# Side-chain changes in a nanobody against a Demequina protein

The target was the regulator of ribonuclease activity B domain-containing protein from Demequina.

Target sequence: MGLFSSLTGGRRKRVEPYGLWSDDAEQLERFVERGGAAEVPRDSEFSVSFSKEEAAREAGKALAEQRMRGELVAPSHGVDEWSILIYGRDQPLVPDFLRETVDMVERVAAEHGGEYEGWVAMYTAQEKAEWGVEPLFED

Starting nanobody, numbered sequentially along the chain: QVQLVESGGGLVQPGRSLRLSCAASGYPLSNLNMAWYRQAPGKQRELVASIDTSGSTKYADSVKGRFTISRDNGKNTVYLQMNSLKPEDTAVYYCNVVWYDYWGQGTQVTVSS

Co-folded model of the target and the binder:
Amino acid sequence: MGLFSSLTGGRRKRVEPYGLWSDDAEQLERFVERGGAAEVPRDSEFSVSFSKEEAAREAGKALAEQRMRGELVAPSHGVDEWSILIYGRDQPLVPDFLRETVDMVERVAAEHGGEYEGWVAMYTAQEKAEWGVEPLFED
Amino acid sequence: QVQLVESGGGLVQPGRSLRLSCAASGYPLSNLNMAWYRQAPGKQRELVASIDTSGSTKYADSVKGRFTISRDNGKNTVYLQMNSLKPEDTAVYYCNVVWYDYWGQGTQVTVSS
């Protein structure tokens, strides 16, 4: 139940002291509360979405000019939008990294009529072992 | 917004079935390995079932033959079908993107006679 429930279709607000969107700040807090080592570098992915293919492709070009590595993902039945997944390689989950990256990807997405959707982060090897999250997958 | 949303938990009698769902928004699941975990009070979290991007599945010994993990790429959703439920299956069940800090909120399953 949030500030954006009825006004502008879910507009988020930036929160201090880091200037992160409230959703991003909460996600980081939960990670740290679970014992996550935010300062240890890891891979992460950021998602932006577009209603039209042409807009996504133009945004992808703009992101590449900013040296952001990403992947264009076509719509599917469960996801009715074009997405770009932007990779953060070997970066700590610190507010400066998150804010700088989110600001960049959201700005480029908005310039092409898209929206920033959020991020996910991979566990480090130590976290995988300590938290019992190793998969059953073979080799 | 990138979120996992879990549903389908509840209170059921032994021998009954439940189907858990894990839906994502803002991020396509079809390219991700997915898993279900569970945690009973006073016990460590345990991996229940996993499914990779090719559809290959693995199960914990305690649930083999009774539980089935599956995915519906058209709905961006992963399921856990739980048949022949037993009291020892009582736990909070969590959906997870394998190797990522990307979890659902958990859904309670209680099997009680």

All structures and binding outcomes described here were predicted by computation, and none was measured.

## Round 1: Asn33→Asp

Asn33, in the binder's CDR1, rested against target Phe137. Changing it to Asp ranked worse than the starting design, which remained the working design. The variant could not be placed reliably on the target, so its contacts were unknown. A negative charge may be poorly suited to a site beside an aromatic ring and an acidic stretch of target sequence.

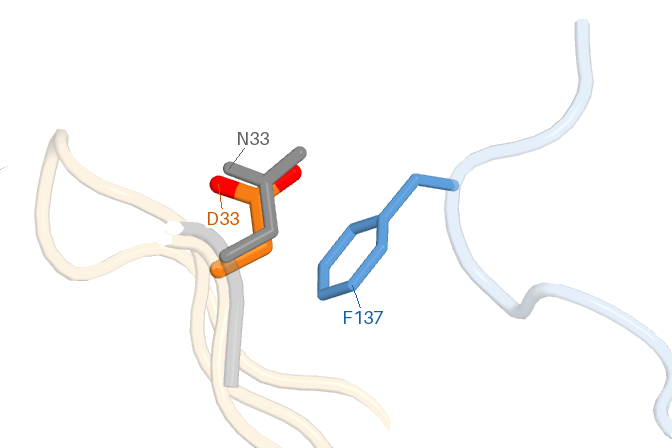
Asn33→Asp near target Phe137, with the old side chain in gray, the new one in orange and target residues in blue. The close-ups each come from a single predicted structure, whose polar contacts are dashed; the text goes by what most predictions agree on, which may be fewer bonds.

## Round 2: Asp52→Glu and Asp101→Asn

Asp52 in CDR2 touched target Phe137. Asp101 in CDR3 formed a salt bridge with target Arg34, contacted Phe31, and hydrogen-bonded to Tyr123 and the Ala121 backbone. The pair was computed to be unfavorable and was dropped. Again no dependable pose emerged, and the effects of lengthening one acid and neutralizing the other could not be separated.

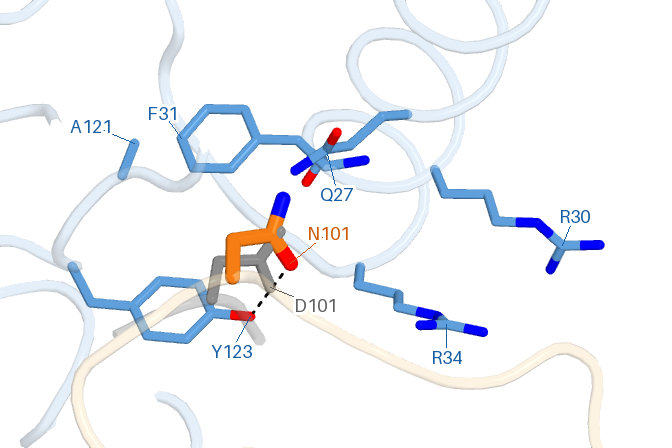
Asp101→Asn with target Phe31, Arg34, Ala121 and Tyr123.

## Round 3: Gly26→Val

The backbone of Gly26 in CDR1 hydrogen-bonded to target Ser47. Val was predicted to strengthen binding and entered the working design. The hydrogen bond disappeared, but Val26 lay against target Glu117 and binder Ser30 reached target His77. In this pose, the added packing may have outweighed the lost bond.

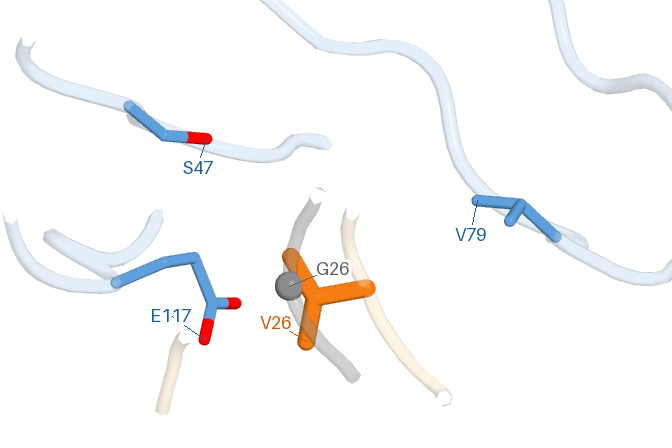
Gly26→Val with target Ser47, Val79 and Glu117.

## Round 4: Leu32→Arg and Trp99→Tyr

Leu32 in CDR1 had no persistent target contact. Trp99 in CDR3 touched target Lys128 and Pro135 and shared a backbone hydrogen bond with Tyr123. The double change scored far above the working design and was carried forward.

Arg32 formed a salt bridge with target Glu45, while Tyr99 kept the Tyr123 and Lys128 contacts but lost Pro135. Binder Val26 regained the backbone bond to target Ser47. Pairing a positive charge with the target's acidic strand was a plausible source of the gain, although this round did not isolate it.

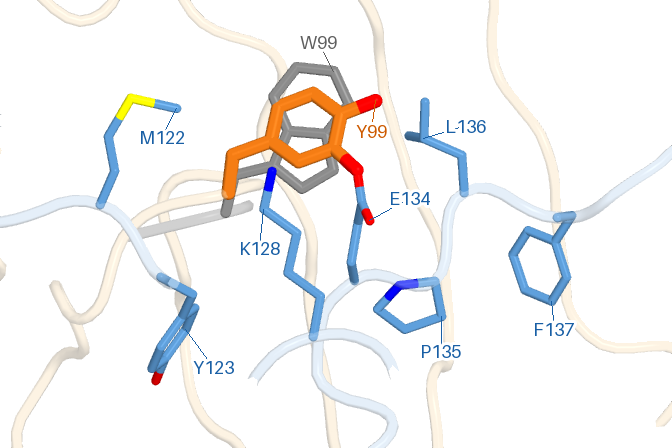
Trp99→Tyr with target Tyr123, Lys128, Pro135 and their neighbors.

## Round 5: Pro28→Tyr and Tyr102→Ile

Pro28 in CDR1 sat against target Val73 and Leu85, and Tyr102 in CDR3 against Val120. Together the changes were expected to reduce affinity, and neither was kept. Tyr28 contacted target Val73 and Val79 and hydrogen-bonded to the Ala74 and Glu81 backbones, while Ile102 still touched Val120. However, position 28 left Leu85, and binder Val26 lost its bond to Ser47. Removing the rigid proline may have unsettled CDR1, but a contribution from Ile102 could not be excluded.

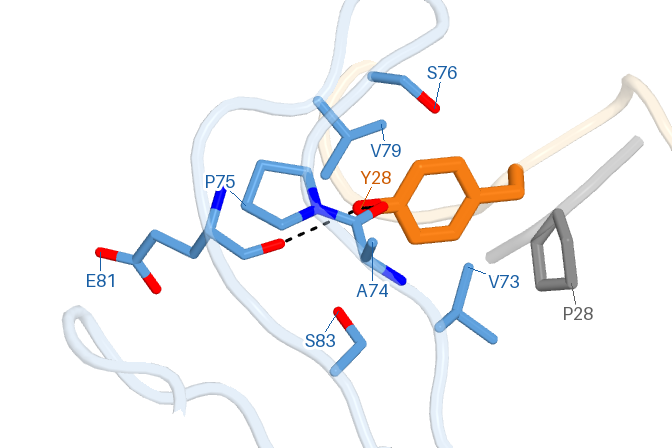
Pro28→Tyr with target Val73, Ala74, Val79 and Glu81.

## Round 6: Tyr27→Phe

Tyr27 in CDR1 hydrogen-bonded to target Glu45 and packed against Glu45, Leu85 and Val120. Phe ranked about level with it, so Tyr stayed. The new ring lost the hydrogen bond but kept the packing, extending it to target Phe46, Ser47, Gly118 and Trp119. The ring therefore appeared to matter more than the hydroxyl.

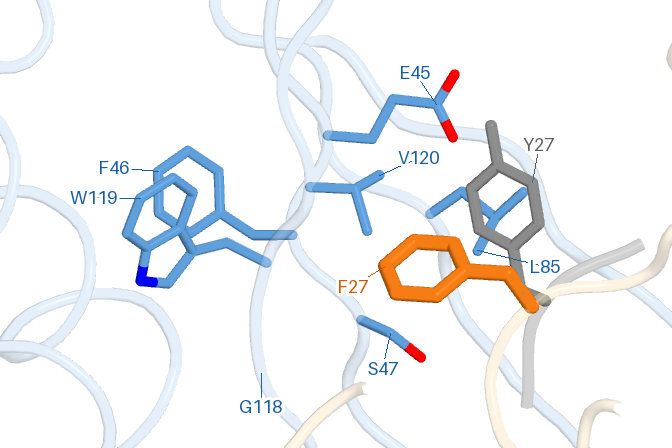
Tyr27→Phe with target Glu45, Leu85, Val120 and nearby strand residues.

## Round 7: Tyr27→Lys and Tyr99→Arg

Binder Tyr27 lay against target Glu45, Leu85 and Val120, while binder Tyr99 touched Lys128 and bonded to the Tyr123 backbone. The two basic replacements ranked far worse and were discarded.

Lys27 formed a salt bridge with target Glu45 and a hydrogen bond with Ser47, but gave up the hydrophobic packing. Arg99 kept the backbone bond and paired with target Asp139, yet came close to the like charge of Lys128. Lost packing, repulsion or both probably outweighed the new salt bridges.

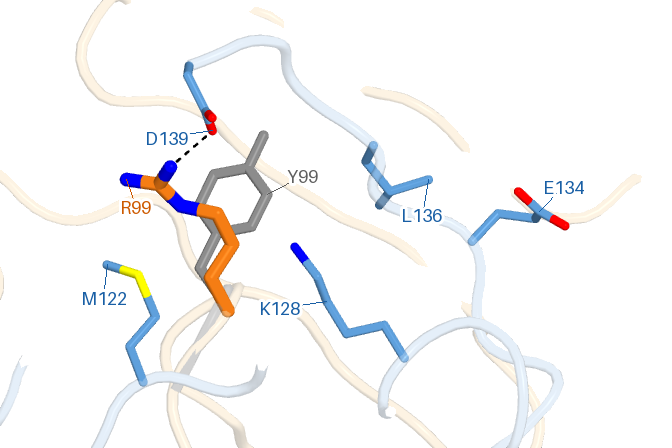
Tyr99→Arg with target Met122, Lys128 and Asp139.

## Round 8: Tyr102→Pro

Tyr102 in CDR3 contacted only target Val120. Pro left predicted binding essentially unchanged and was not adopted. It retained Val120 and also touched target Gln27, while contacts at the binder's N-terminus rearranged. This position did not seem to require an aromatic ring.

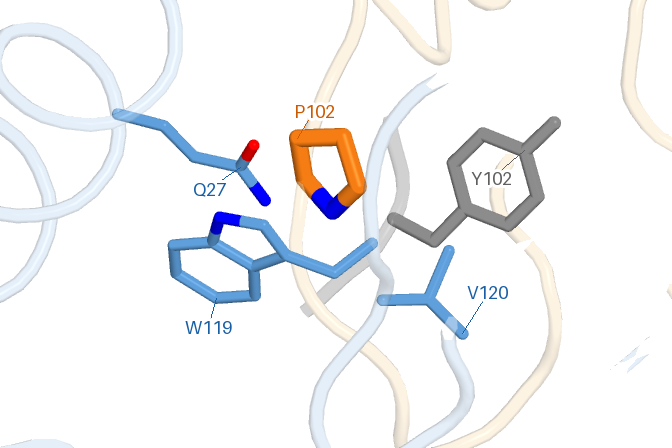
Tyr102→Pro with target Gln27, Trp119 and Val120.

## Round 9: Val26→Gly

Val26 in CDR1 touched target Glu117 and hydrogen-bonded to Ser47 through its backbone. The return to Gly scored above the working design and replaced it. The pose shifted with the Ser47 bond intact: binder Pro28 reached target Ser83, and binder Asn31 hydrogen-bonded to Glu71.

Val had been favored in round 3, before Arg32 and Tyr99 were present. The preference at position 26 thus appeared to depend on its surroundings, with Gly perhaps now letting CDR1 settle more fully.

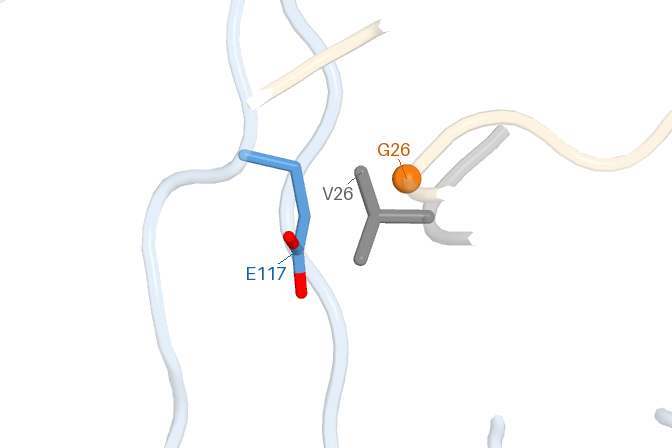
Val26→Gly near target Glu117, with the old binder laid onto the new pose.

## Round 10: Gly26→Ser and Tyr100→Leu

Binder Gly26 made the backbone bond to target Ser47. Tyr100 in CDR3 hydrogen-bonded to target Glu45 and packed against it, Val120, Ala121 and Met122. This combination was predicted to weaken binding greatly and was set aside. Ser26 only grazed target Ser47 and Glu117, and Leu100 retained just Met122. Binder Tyr27 also lost Val120. Removing the broadly engaged Tyr100 was a likely cause, though Ser26 may have contributed.

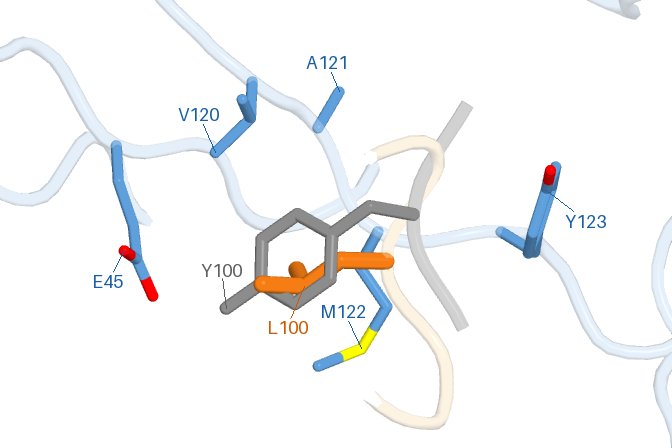
Tyr100→Leu with target Glu45, Val120, Ala121 and Met122.

## Round 11: Arg32→Asn

Arg32 in CDR1 now formed salt bridges with both target Glu45 and Glu71. Asn ranked worse, and Arg was retained. The shorter, neutral side chain made no lasting target contact. This single change supported the inference that a long, positive side chain suited the acidic pair and had contributed to the gain in round 4.

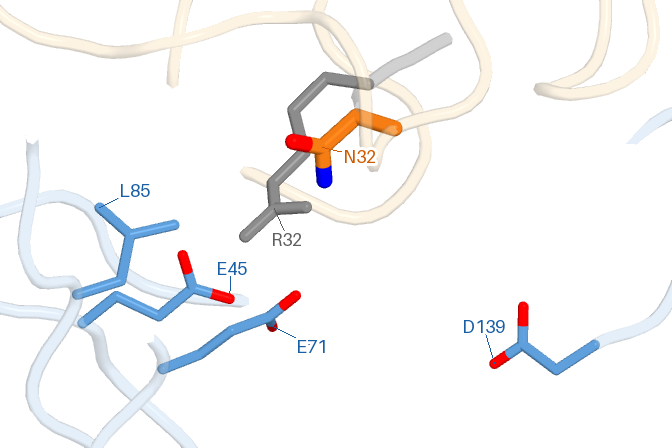
Arg32→Asn with target Glu45, Glu71, Leu85 and Asp139.

## Round 12: Tyr27→Val

Binder Tyr27 hydrogen-bonded to target Glu45 and covered Leu85 and Val120. With Val in its place, the design scored far below the working design and was not kept. Val27 reached only Leu85, and binder Asn31 and Arg32 both lost target Glu71. Since Phe had been tolerated, a large ring probably served both to fill this site and to position the rest of CDR1.

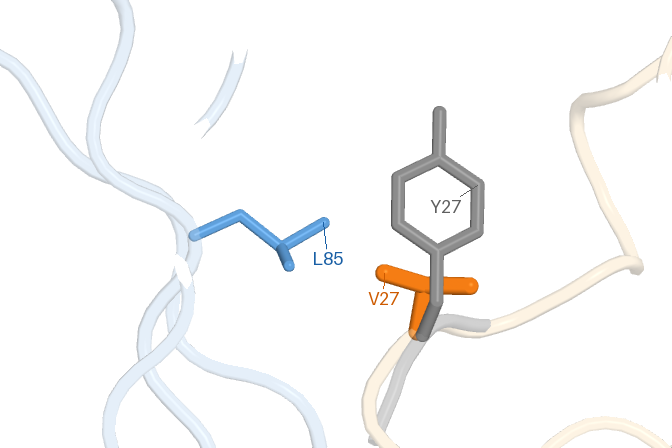
Tyr27→Val near target Leu85, with the old binder laid onto the new pose.

## Round 13: Tyr99→Phe

Tyr99 in CDR3 rested against target Lys128 and shared a backbone bond with Tyr123. The change to Phe was computed to be roughly neutral, leaving Tyr in place. Phe99 kept both contacts and added target Met122 and Pro135, while binder Tyr37 and Trp103 lost Trp131. The hydroxyl appeared dispensable.

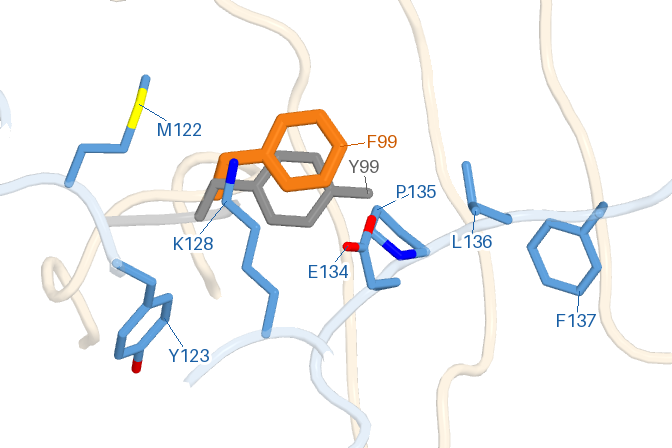
Tyr99→Phe with target Met122, Tyr123, Lys128 and Pro135.

## Round 14: Lys58→Phe

Lys58 in CDR2 touched target Phe137. Phe ranked about the same and was not carried forward. It contacted target Leu136 instead, apparently trading one peripheral contact for another of similar value.

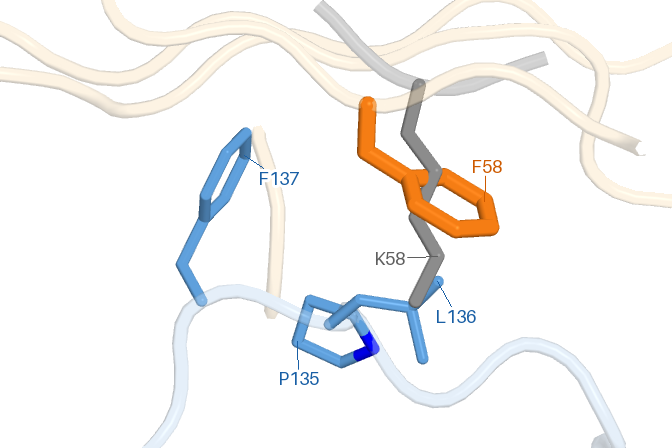
Lys58→Phe with target Pro135, Leu136 and Phe137.

## Round 15: Tyr99→Gly

Binder Tyr99 met target Lys128 through its side chain and Tyr123 through its backbone. Removing the side chain was expected to have little effect on affinity, and the working design stood. Gly99 preserved only the Tyr123 bond, suggesting that this position contributed mainly through its backbone.

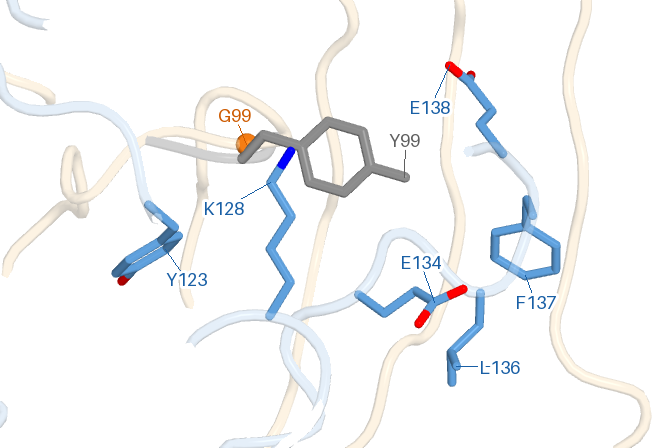
Tyr99→Gly with target Tyr123, Lys128 and neighboring loop residues.

## Round 16: Asn33→Val and Asp101→Gly

Asn33 in CDR1 touched target Phe137, while Asp101 in CDR3 engaged Phe31, Arg34, Ala121 and Tyr123. The pair scored level with the working design and was not adopted. Val33 had no stable contact, and Gly101 kept only the backbone bond to target Ala121. Binder Arg45 gained a hydrogen bond to the target Trp131 backbone, but the contacts did not clearly explain why so much could be lost without penalty. The Arg34 salt bridge was not essential, at least in this combination.

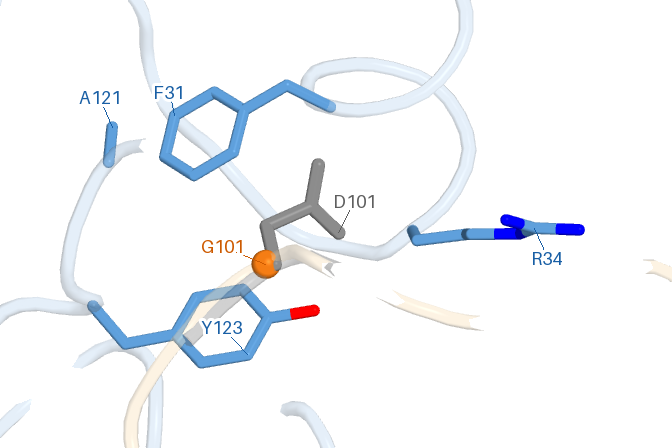
Asp101→Gly with target Phe31, Arg34, Ala121 and Tyr123.

## Final design

The best design was the one from round 9, which differed from the start only by Leu32→Arg and Trp99→Tyr. It ranked far better than the starting nanobody, and its interface was predicted with confidence.

Final sequence: QVQLVESGGGLVQPGRSLRLSCAASGYPLSNRNMAWYRQAPGKQRELVASIDTSGSTKYADSVKGRFTISRDNGKNTVYLQMNSLKPEDTAVYYCNVVYYDYWGQGTQVTVSS

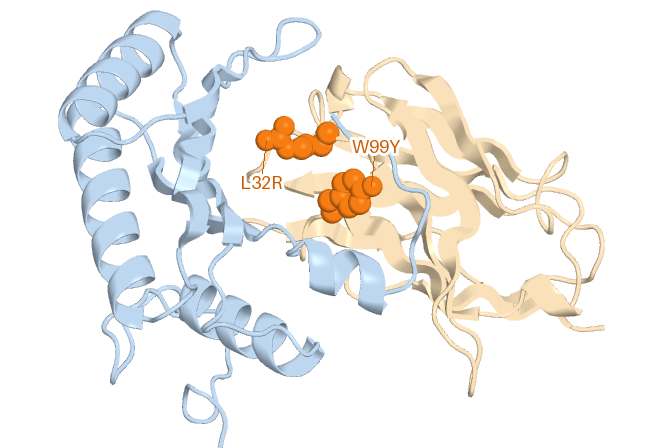
The whole final complex, with the target in pale blue, the binder in pale orange and the side chains that differ from the start as orange spheres.

## What the predictions favored

The predictions favored a binder centered on the target's strand surface around Glu45. Binder position 27 needed an aromatic ring, Tyr or Phe, against target Leu85 and Val120, and position 32 was best served by Arg bridging Glu45 and Glu71. Tyr100 and Pro28 also appeared worth keeping, although both were changed only in pairs. Gly was preferred at position 26 once Arg32 and Tyr99 were present.

Backbone bonds from binder positions 99 and 101 to target Tyr123 and Ala121 persisted even with Gly, and positions 58 and 102 tolerated very different side chains. The changes to avoid were a small side chain at 27, a short neutral one at 32 and Asp at 33. Basic residues at 27 and 99 together were also strongly disfavored, so new salt bridges did not by themselves improve predicted binding.